A tryptophan, sitting just ahead of a pair of cysteines, is the most distinctive residue at this site on thioredoxin 1 from an unclassified Pseudomonas. The binder is a nanobody of 116 residues. Every structure and every effect on binding described here comes from computation, not experiment.

Target sequence: MQTAYQPETFDHDTLLHDSGLLLMEFGTNWCVHCQAARQYLLPVLAEYPQVRHLQIEDGPGRRLGRAYKVKLWPTMVFLRDGQEVARLVRPSHTGLIEEAFEQLAGQG

Starting nanobody: EVQLVESGGGLVQAGGSLRLSCAASGSISSIISMGWYRQAPGKQRVVVASILDDGETDYSNSVKGRFTISRDNAKNTVYLQMNSLKPEDTAVYYCWLTDEDYTDYWGQGTQVTVSS

Residues are numbered sequentially along each chain, not by an antibody scheme. In the starting model, the target's Trp30 lies against the binder's Val47 and Asp58, and its Pro60 against the binder's Trp96, Asp104 and Trp106. The target's Arg66, Lys71 and Arg90 form salt bridges with the binder's Asp104, Asp53 and Glu56, respectively. Each mutant is made from the best design so far, called the parent.

## E56Y and D104S

Q: If the parent acquires E56Y and D104S, which way does binding move?

A: Sharply downward, by prediction. The binder gives up the carboxylates that pair with the target's Arg90 and Arg66, and the mutant has no reliable docked position. Neither tyrosine nor serine can form a salt bridge, so lost charge pairing is a plausible cause.

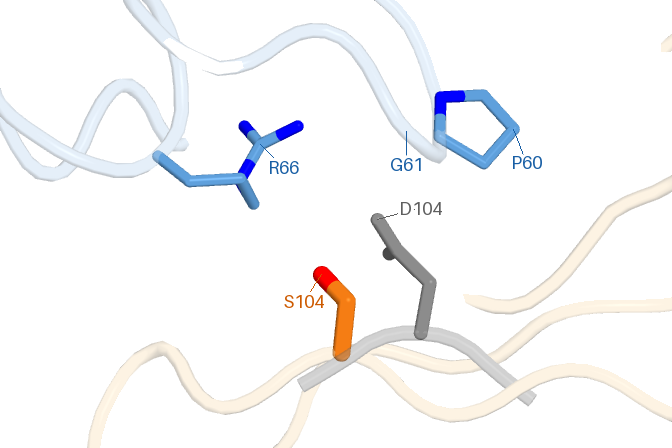
D104S is shown with the old side chain in gray, the new one in orange, and target residues Pro60, Gly61 and Arg66 in blue. Throughout, dashed lines are the polar contacts of just the one model drawn; only those that persist from model to model count as bonds in the text.

## D53A, W96M and D104E

Q: What is the net effect of D53A, W96M and D104E?

A: A large predicted loss in binding. Alanine removes the salt bridge to the target's Lys71, methionine replaces the ring against its Pro60, and glutamate lengthens the acid facing its Arg66. The complex becomes too uncertain to show which edit matters.

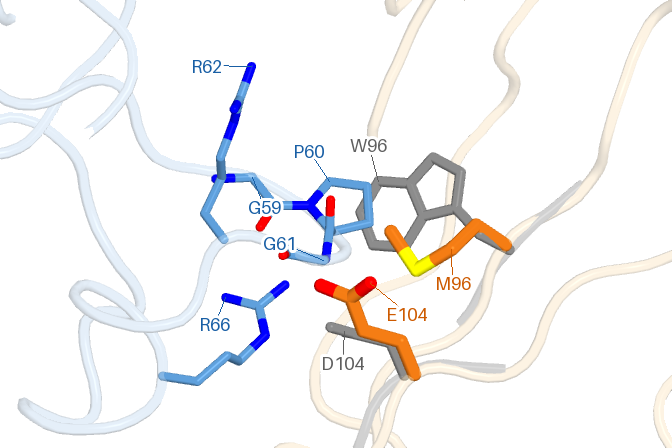
D104E and W96M are overlaid on the parent's pose near target Pro60, Gly61 and Arg66.

## D53I and Y102K

Q: Does binding rise after D53I and Y102K?

A: No, it is predicted to fall steeply. In the parent, Asp53 in CDR2 pairs with the target's Lys71, while Tyr102 in CDR3 rests on its Arg66 and Lys69. Removing an acid and adding a lysine probably suits this positive surface poorly, though the new contacts cannot be assigned.

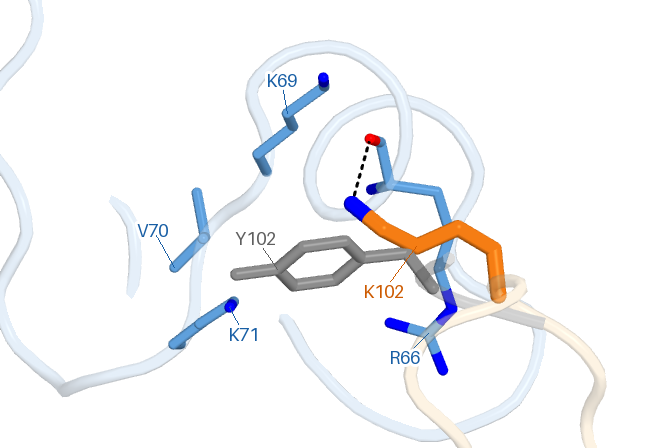
Y102K appears with target Arg66, Lys69, Val70 and Lys71.

## I32Q and E56Q

Q: If built, would the mutant with I32Q and E56Q beat the parent?

A: Probably not; its computed binding falls far short, with no dependable placement. Glutamine puts a polar group where Ile32 of CDR1 leans on the target's Lys71, and cancels the charge facing the target's Arg90. Either change could be responsible.

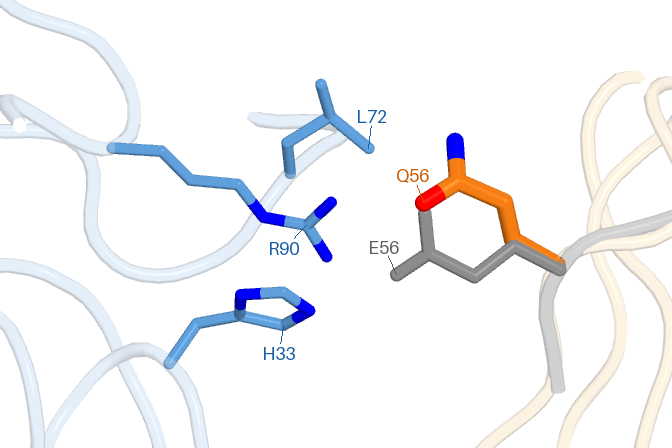
E56Q is overlaid on the parent's pose beside target His33, Leu72 and Arg90.

## D53E, E56Y and D104T

Q: Imagine a binder differing from the parent only by D53E, E56Y and D104T. How does its affinity compare?

A: It is expected to be much lower. The acids paired with the target's Lys71, Arg90 and Arg66 all change, and only binder position 53 stays charged. Disrupted salt bridges are a reasonable inference, but there is no trustworthy structure to check.

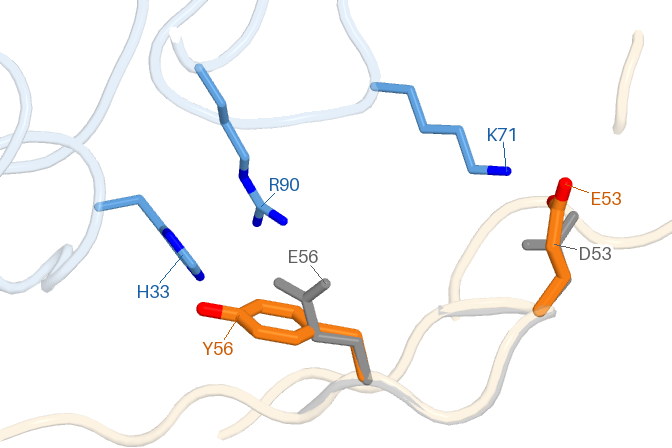
E56Y and D53E are laid onto the parent's pose with target His33, Lys71 and Arg90.

## T98E and Y102F

Q: Should the parent acquire T98E and Y102F, where does binding go?

A: Far downward, the model predicts. The parent's Thr98 hydrogen-bonds to the target's Arg66, and its Tyr102 to the backbone of the target's Lys69. Glutamate looks like a natural partner for arginine, yet no clear docking emerges, and the contacts do not settle why.

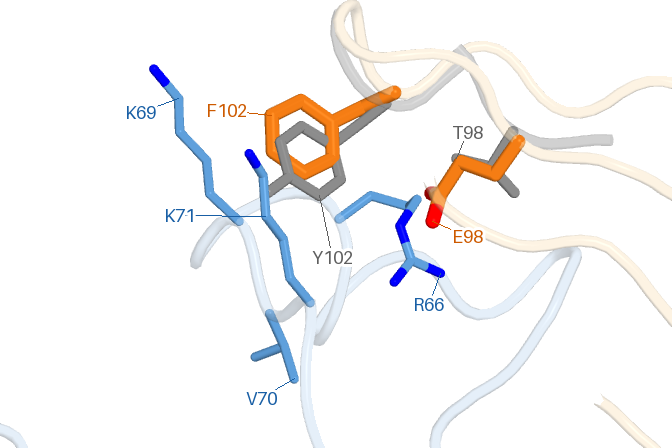
Y102F and T98E are drawn with target Arg66, Lys69, Val70 and Lys71.

## D58G, W96F and T98E

Q: What net effect do D58G, W96F and T98E have?

A: A large loss in modelled binding. Glycine removes a side chain from the target's Trp30, phenylalanine shrinks the ring on its Pro60, and glutamate again replaces a partner of its Arg66. The docking is unresolved. T98E is a suspect because the previous mutant shares it.

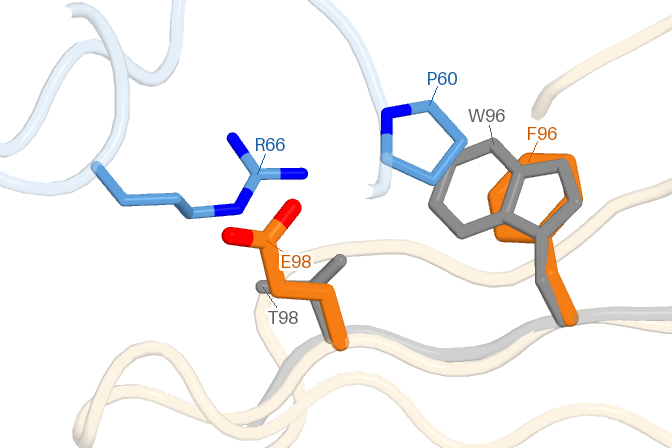
T98E and W96F are overlaid on the parent's pose near target Pro60 and Arg66.

## D58N, W96F and Y102F

Q: Does binding increase with D58N, W96F and Y102F?

A: Yes, predicted binding rises, and this mutant becomes the parent. The binder's Asn58 keeps the contact with the target's Trp30, and Phe96 keeps the one with its Pro60. Phe102 loses tyrosine's hydrogen bond to the target's Lys69 backbone, but now lies against Val70 and Lys71 as well as Arg66 and Lys69.

A nonpolar ring may suit the long carbon stems of these basic side chains, although the three edits share the credit. With W96F and Y102F both tolerated here, suspicion of T98E grows.

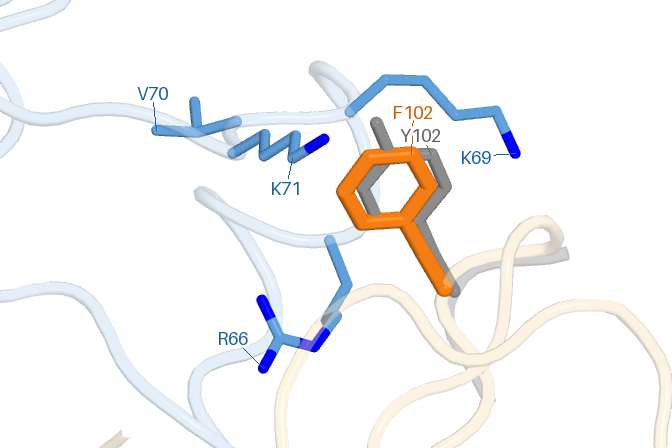
Y102F is shown among target Arg66, Lys69, Val70 and Lys71.

## E56R, Y59F and D104W

Q: Would a mutant carrying E56R, Y59F and D104W outdo the parent?

A: Probably not; it is predicted to bind far less well. Arginine and tryptophan replace the acids paired with the target's Arg90 and Arg66, while the binder's Tyr59 only grazes the target's Trp30. Charge repulsion and added bulk may explain why no convincing complex is found.

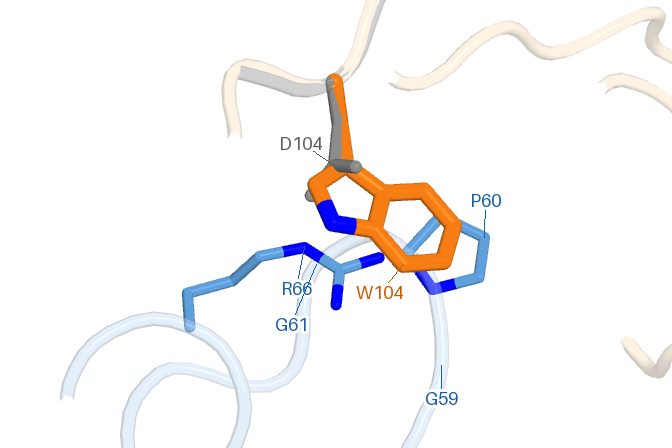
D104W is laid onto the parent's pose by target Pro60, Gly61 and Arg66.

## Y59F and F96L

Q: Picture the parent with only Y59F and F96L added. How does affinity compare?

A: Predicted affinity is higher, and both edits pass into the new parent. Where tyrosine hardly reaches the target's Trp30, the binder's Phe59 rests against it and hydrogen-bonds to it through its own backbone. Leu96 stays on the target's Pro60.

The whole nanobody shifts. Its Ser33 and Ser50 now meet that proline, and its Tyr37 trades packing there for a hydrogen bond to the proline's backbone. The binder's Val47 leaves Trp30, and its Asp53 loses the salt bridge to the target's Lys71. The smaller leucine may let the proline settle differently, but neither edit is tested alone.

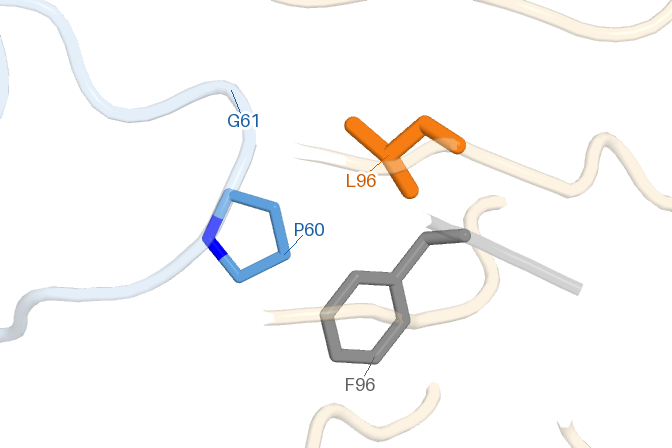
F96L appears beside target Pro60 and Gly61.

## I32T and S50N

Q: If the parent takes on I32T and S50N, which way does binding move?

A: Steeply down, by calculation. The binder's Ile32 now only brushes the target's Val70 and Lys71, whereas Ser50 sits against its Pro60. A larger asparagine might crowd the proline, though the mutant's position is too uncertain to confirm that.

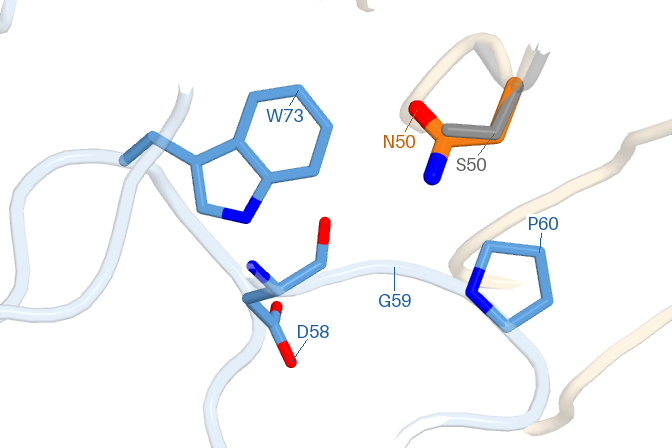
S50N is overlaid on the parent's pose with target Asp58, Gly59, Pro60 and Trp73.

## G35L and T57A

Q: What is the net result of G35L and T57A?

A: A large predicted drop in binding, with no settled pose. The binder's Gly35 just reaches the target's Pro60, so leucine may find no room. Its Thr57 bonds to the target's Thr28 through backbone atoms, which alanine retains, making crowding the likelier explanation.

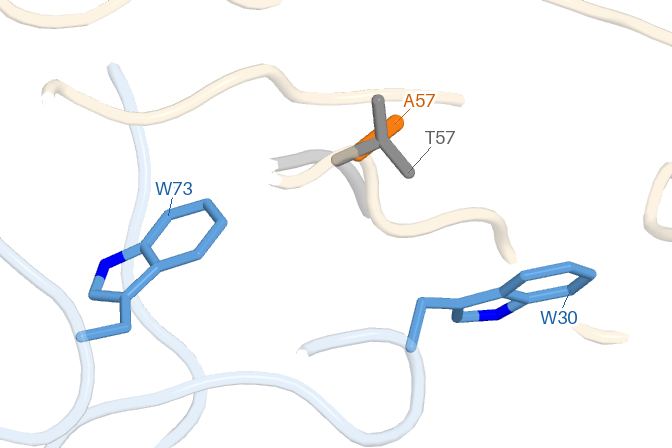
T57A is laid onto the parent's pose near target Trp30 and Trp73.

## D54W, L96V and T98D

Q: Does binding rise after D54W, L96V and T98D?

A: No, computed binding falls a long way. The binder's Trp54 lies on the target's Leu72, replacing a salt bridge from Asp54 to its Arg90. Val96 still touches the target's Pro60. Asp98 keeps threonine's contact with the target's Arg66 and adds a salt bridge to it, a contact with Pro60 and a hydrogen bond to the Gly61 backbone. The binder's Asp104 also gains a salt bridge to the target's Arg63.

Meanwhile, the binder's Glu56 pairs with Arg90 and loses its hydrogen bonds to the target's Val32 and His33. That loss may outweigh the additions, since new salt bridges need not compensate for well-placed hydrogen bonds.

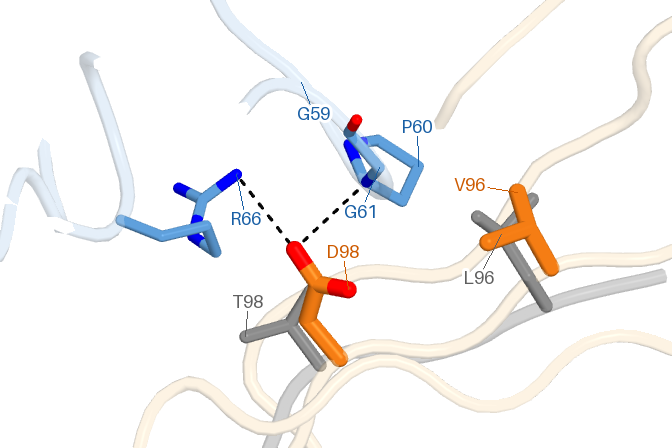
T98D and L96V are shown with target Gly59, Pro60, Gly61 and Arg66.

## G35L, L52I and E56R

Q: Once built, would the mutant with G35L, L52I and E56R beat the parent?

A: Probably not; predicted binding is far weaker. The parent's Glu56 nestles among the target's Cys31, Val32, His33 and Trp73, and its Leu52 covers the target's Leu72 and Trp73. Arginine cannot accept hydrogen bonds as glutamate does, isoleucine branches differently, and Leu35 may crowd the target's Pro60. No reliable structure separates these possibilities.

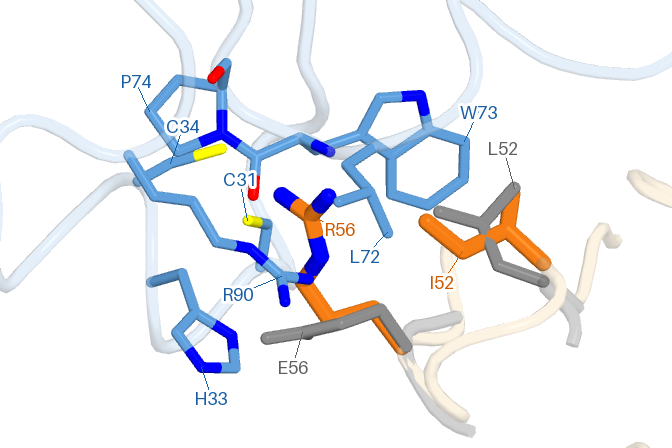
E56R and L52I are overlaid on the parent's pose by target Cys31, His33, Leu72, Trp73 and Arg90.

## F59Y and L96R

Q: Suppose only F59Y and L96R distinguish a binder from the parent. How does its affinity compare?

A: Much lower, in the prediction, and the docking is unclear. Tyrosine returns beside the target's Trp30, and arginine replaces the leucine on its Pro60. Earlier parents dock with Tyr59, so a positive charge at the nonpolar proline contact seems the greater problem.

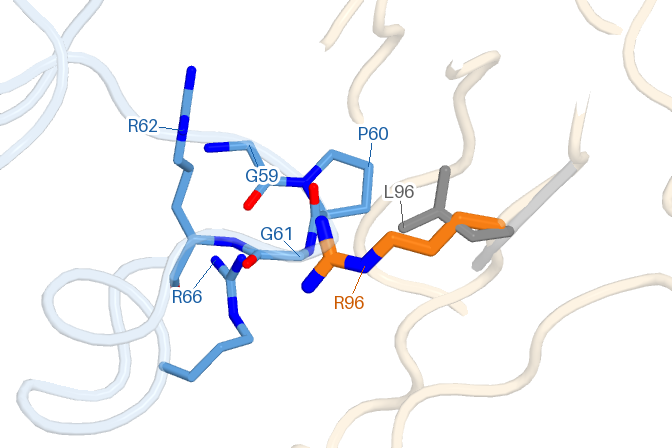
L96R is laid onto the parent's pose near target Pro60, Arg62 and Arg66.

## L52F, T57A and F59M

Q: If the parent acquires L52F, T57A and F59M, where does binding head?

A: Far lower, as modelled. These CDR2 edits enlarge the side chain on the target's Leu72 and Trp73, trim the residue bonded to its Thr28, and remove the ring against its Trp30. A poorer shape match is plausible, but the new contacts remain unknown.

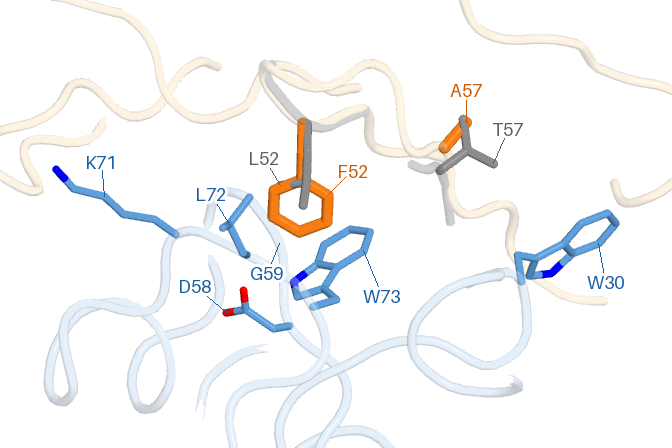
L52F and T57A are overlaid on the parent's pose with target Trp30, Leu72 and Trp73.

## S33T, S50G and E100L

Q: What is the overall effect of S33T, S50G and E100L?

A: A large loss in expected binding, without a credible pose. Both binder serines touch the target's Pro60, while Glu100 only skims its Lys71. Enlarging one serine and removing the other's side chain may spoil the fit around the proline, and the lost negative charge could contribute.

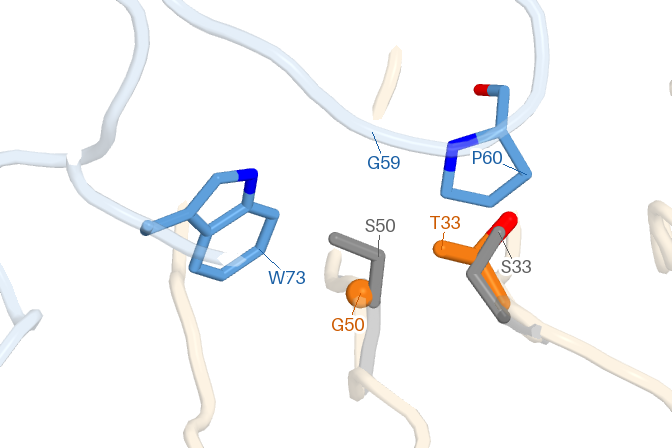
S50G and S33T are laid onto the parent's pose beside target Gly59, Pro60 and Trp73.

## T57Y, N58Q and D104P

Q: Does binding go up with T57Y, N58Q and D104P?

A: No, it is predicted to drop sharply. The parent's Thr57 and Asn58 meet the target's Thr28, and its Asp104 hydrogen-bonds to the target's Gly61 backbone. Larger side chains may disturb the first contact, while proline removes the acid and constrains CDR3. The mutant cannot be placed with confidence.

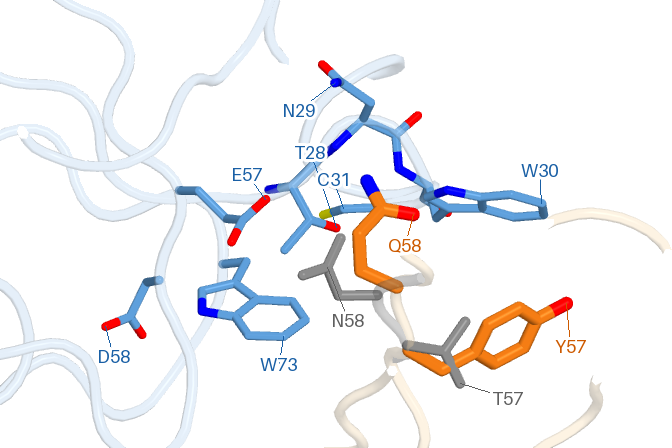
N58Q and T57Y are overlaid on the parent's pose near target Thr28, Trp30 and Trp73.

## G35R and T98R

Q: Would a mutant built with G35R and T98R surpass the parent?

A: Probably not; its computed binding lags far behind. One arginine replaces the glycine bordering the target's Pro60, and the other replaces the threonine against its Arg66. Crowding and like-charge repulsion are both plausible, though the docking is too doubtful to show either.

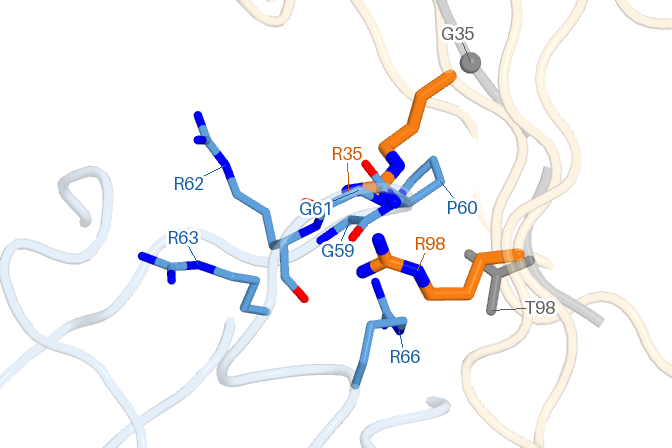
T98R and G35R are laid onto the parent's pose with target Pro60, Arg62, Arg63 and Arg66.

## The best design

The best design carries D58N, Y59F, W96L and Y102F, with position 96 reaching leucine by way of phenylalanine. It is predicted to bind far better than the starting nanobody, and confidence in its modelled interface is moderate.

Final sequence: EVQLVESGGGLVQAGGSLRLSCAASGSISSIISMGWYRQAPGKQRVVVASILDDGETNFSNSVKGRFTISRDNAKNTVYLQMNSLKPEDTAVYYCLLTDEDFTDYWGQGTQVTVSS

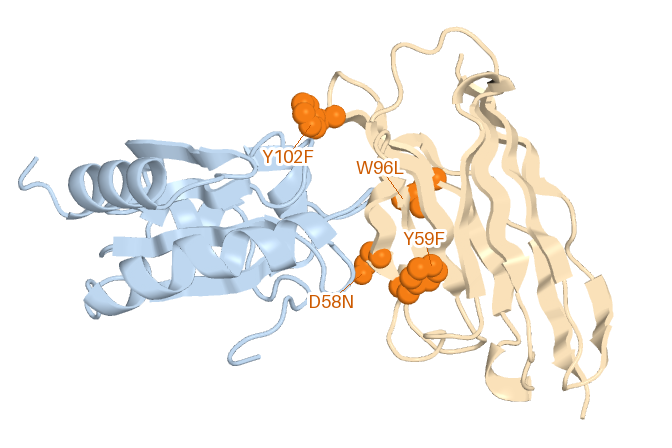
The whole complex shows the target in pale blue and the binder in pale orange, with side chains that differ from the start as orange spheres.

## What this target wants

The predictions favor a close fit around the target's Pro60: nonpolar leucine at binder position 96, small residues at 33, 35 and 50, and Tyr37 bonding to the proline's backbone. They also favor hydrophobic contacts elsewhere, with Phe59 on the target's Trp30, Leu52 on its Leu72 and Trp73, and Phe102 along its Arg66, Lys69 and Lys71.

Acids are favored at binder positions 54, 56 and 104, where they meet the target's Arg90, its Val32 and His33, and its Gly61 backbone, respectively. Neutral polar residues complete the interface, with Thr57 and Asn58 at the target's Thr28, and Thr98 at its Arg66.

Because every mutant combines edits, these preferences are inferences. The predictions argue against removing those acids, adding lysine or arginine opposite this basic surface, or placing bulk at binder position 35. They also discourage a charge of either sign at binder position 98, even where it can form a new salt bridge.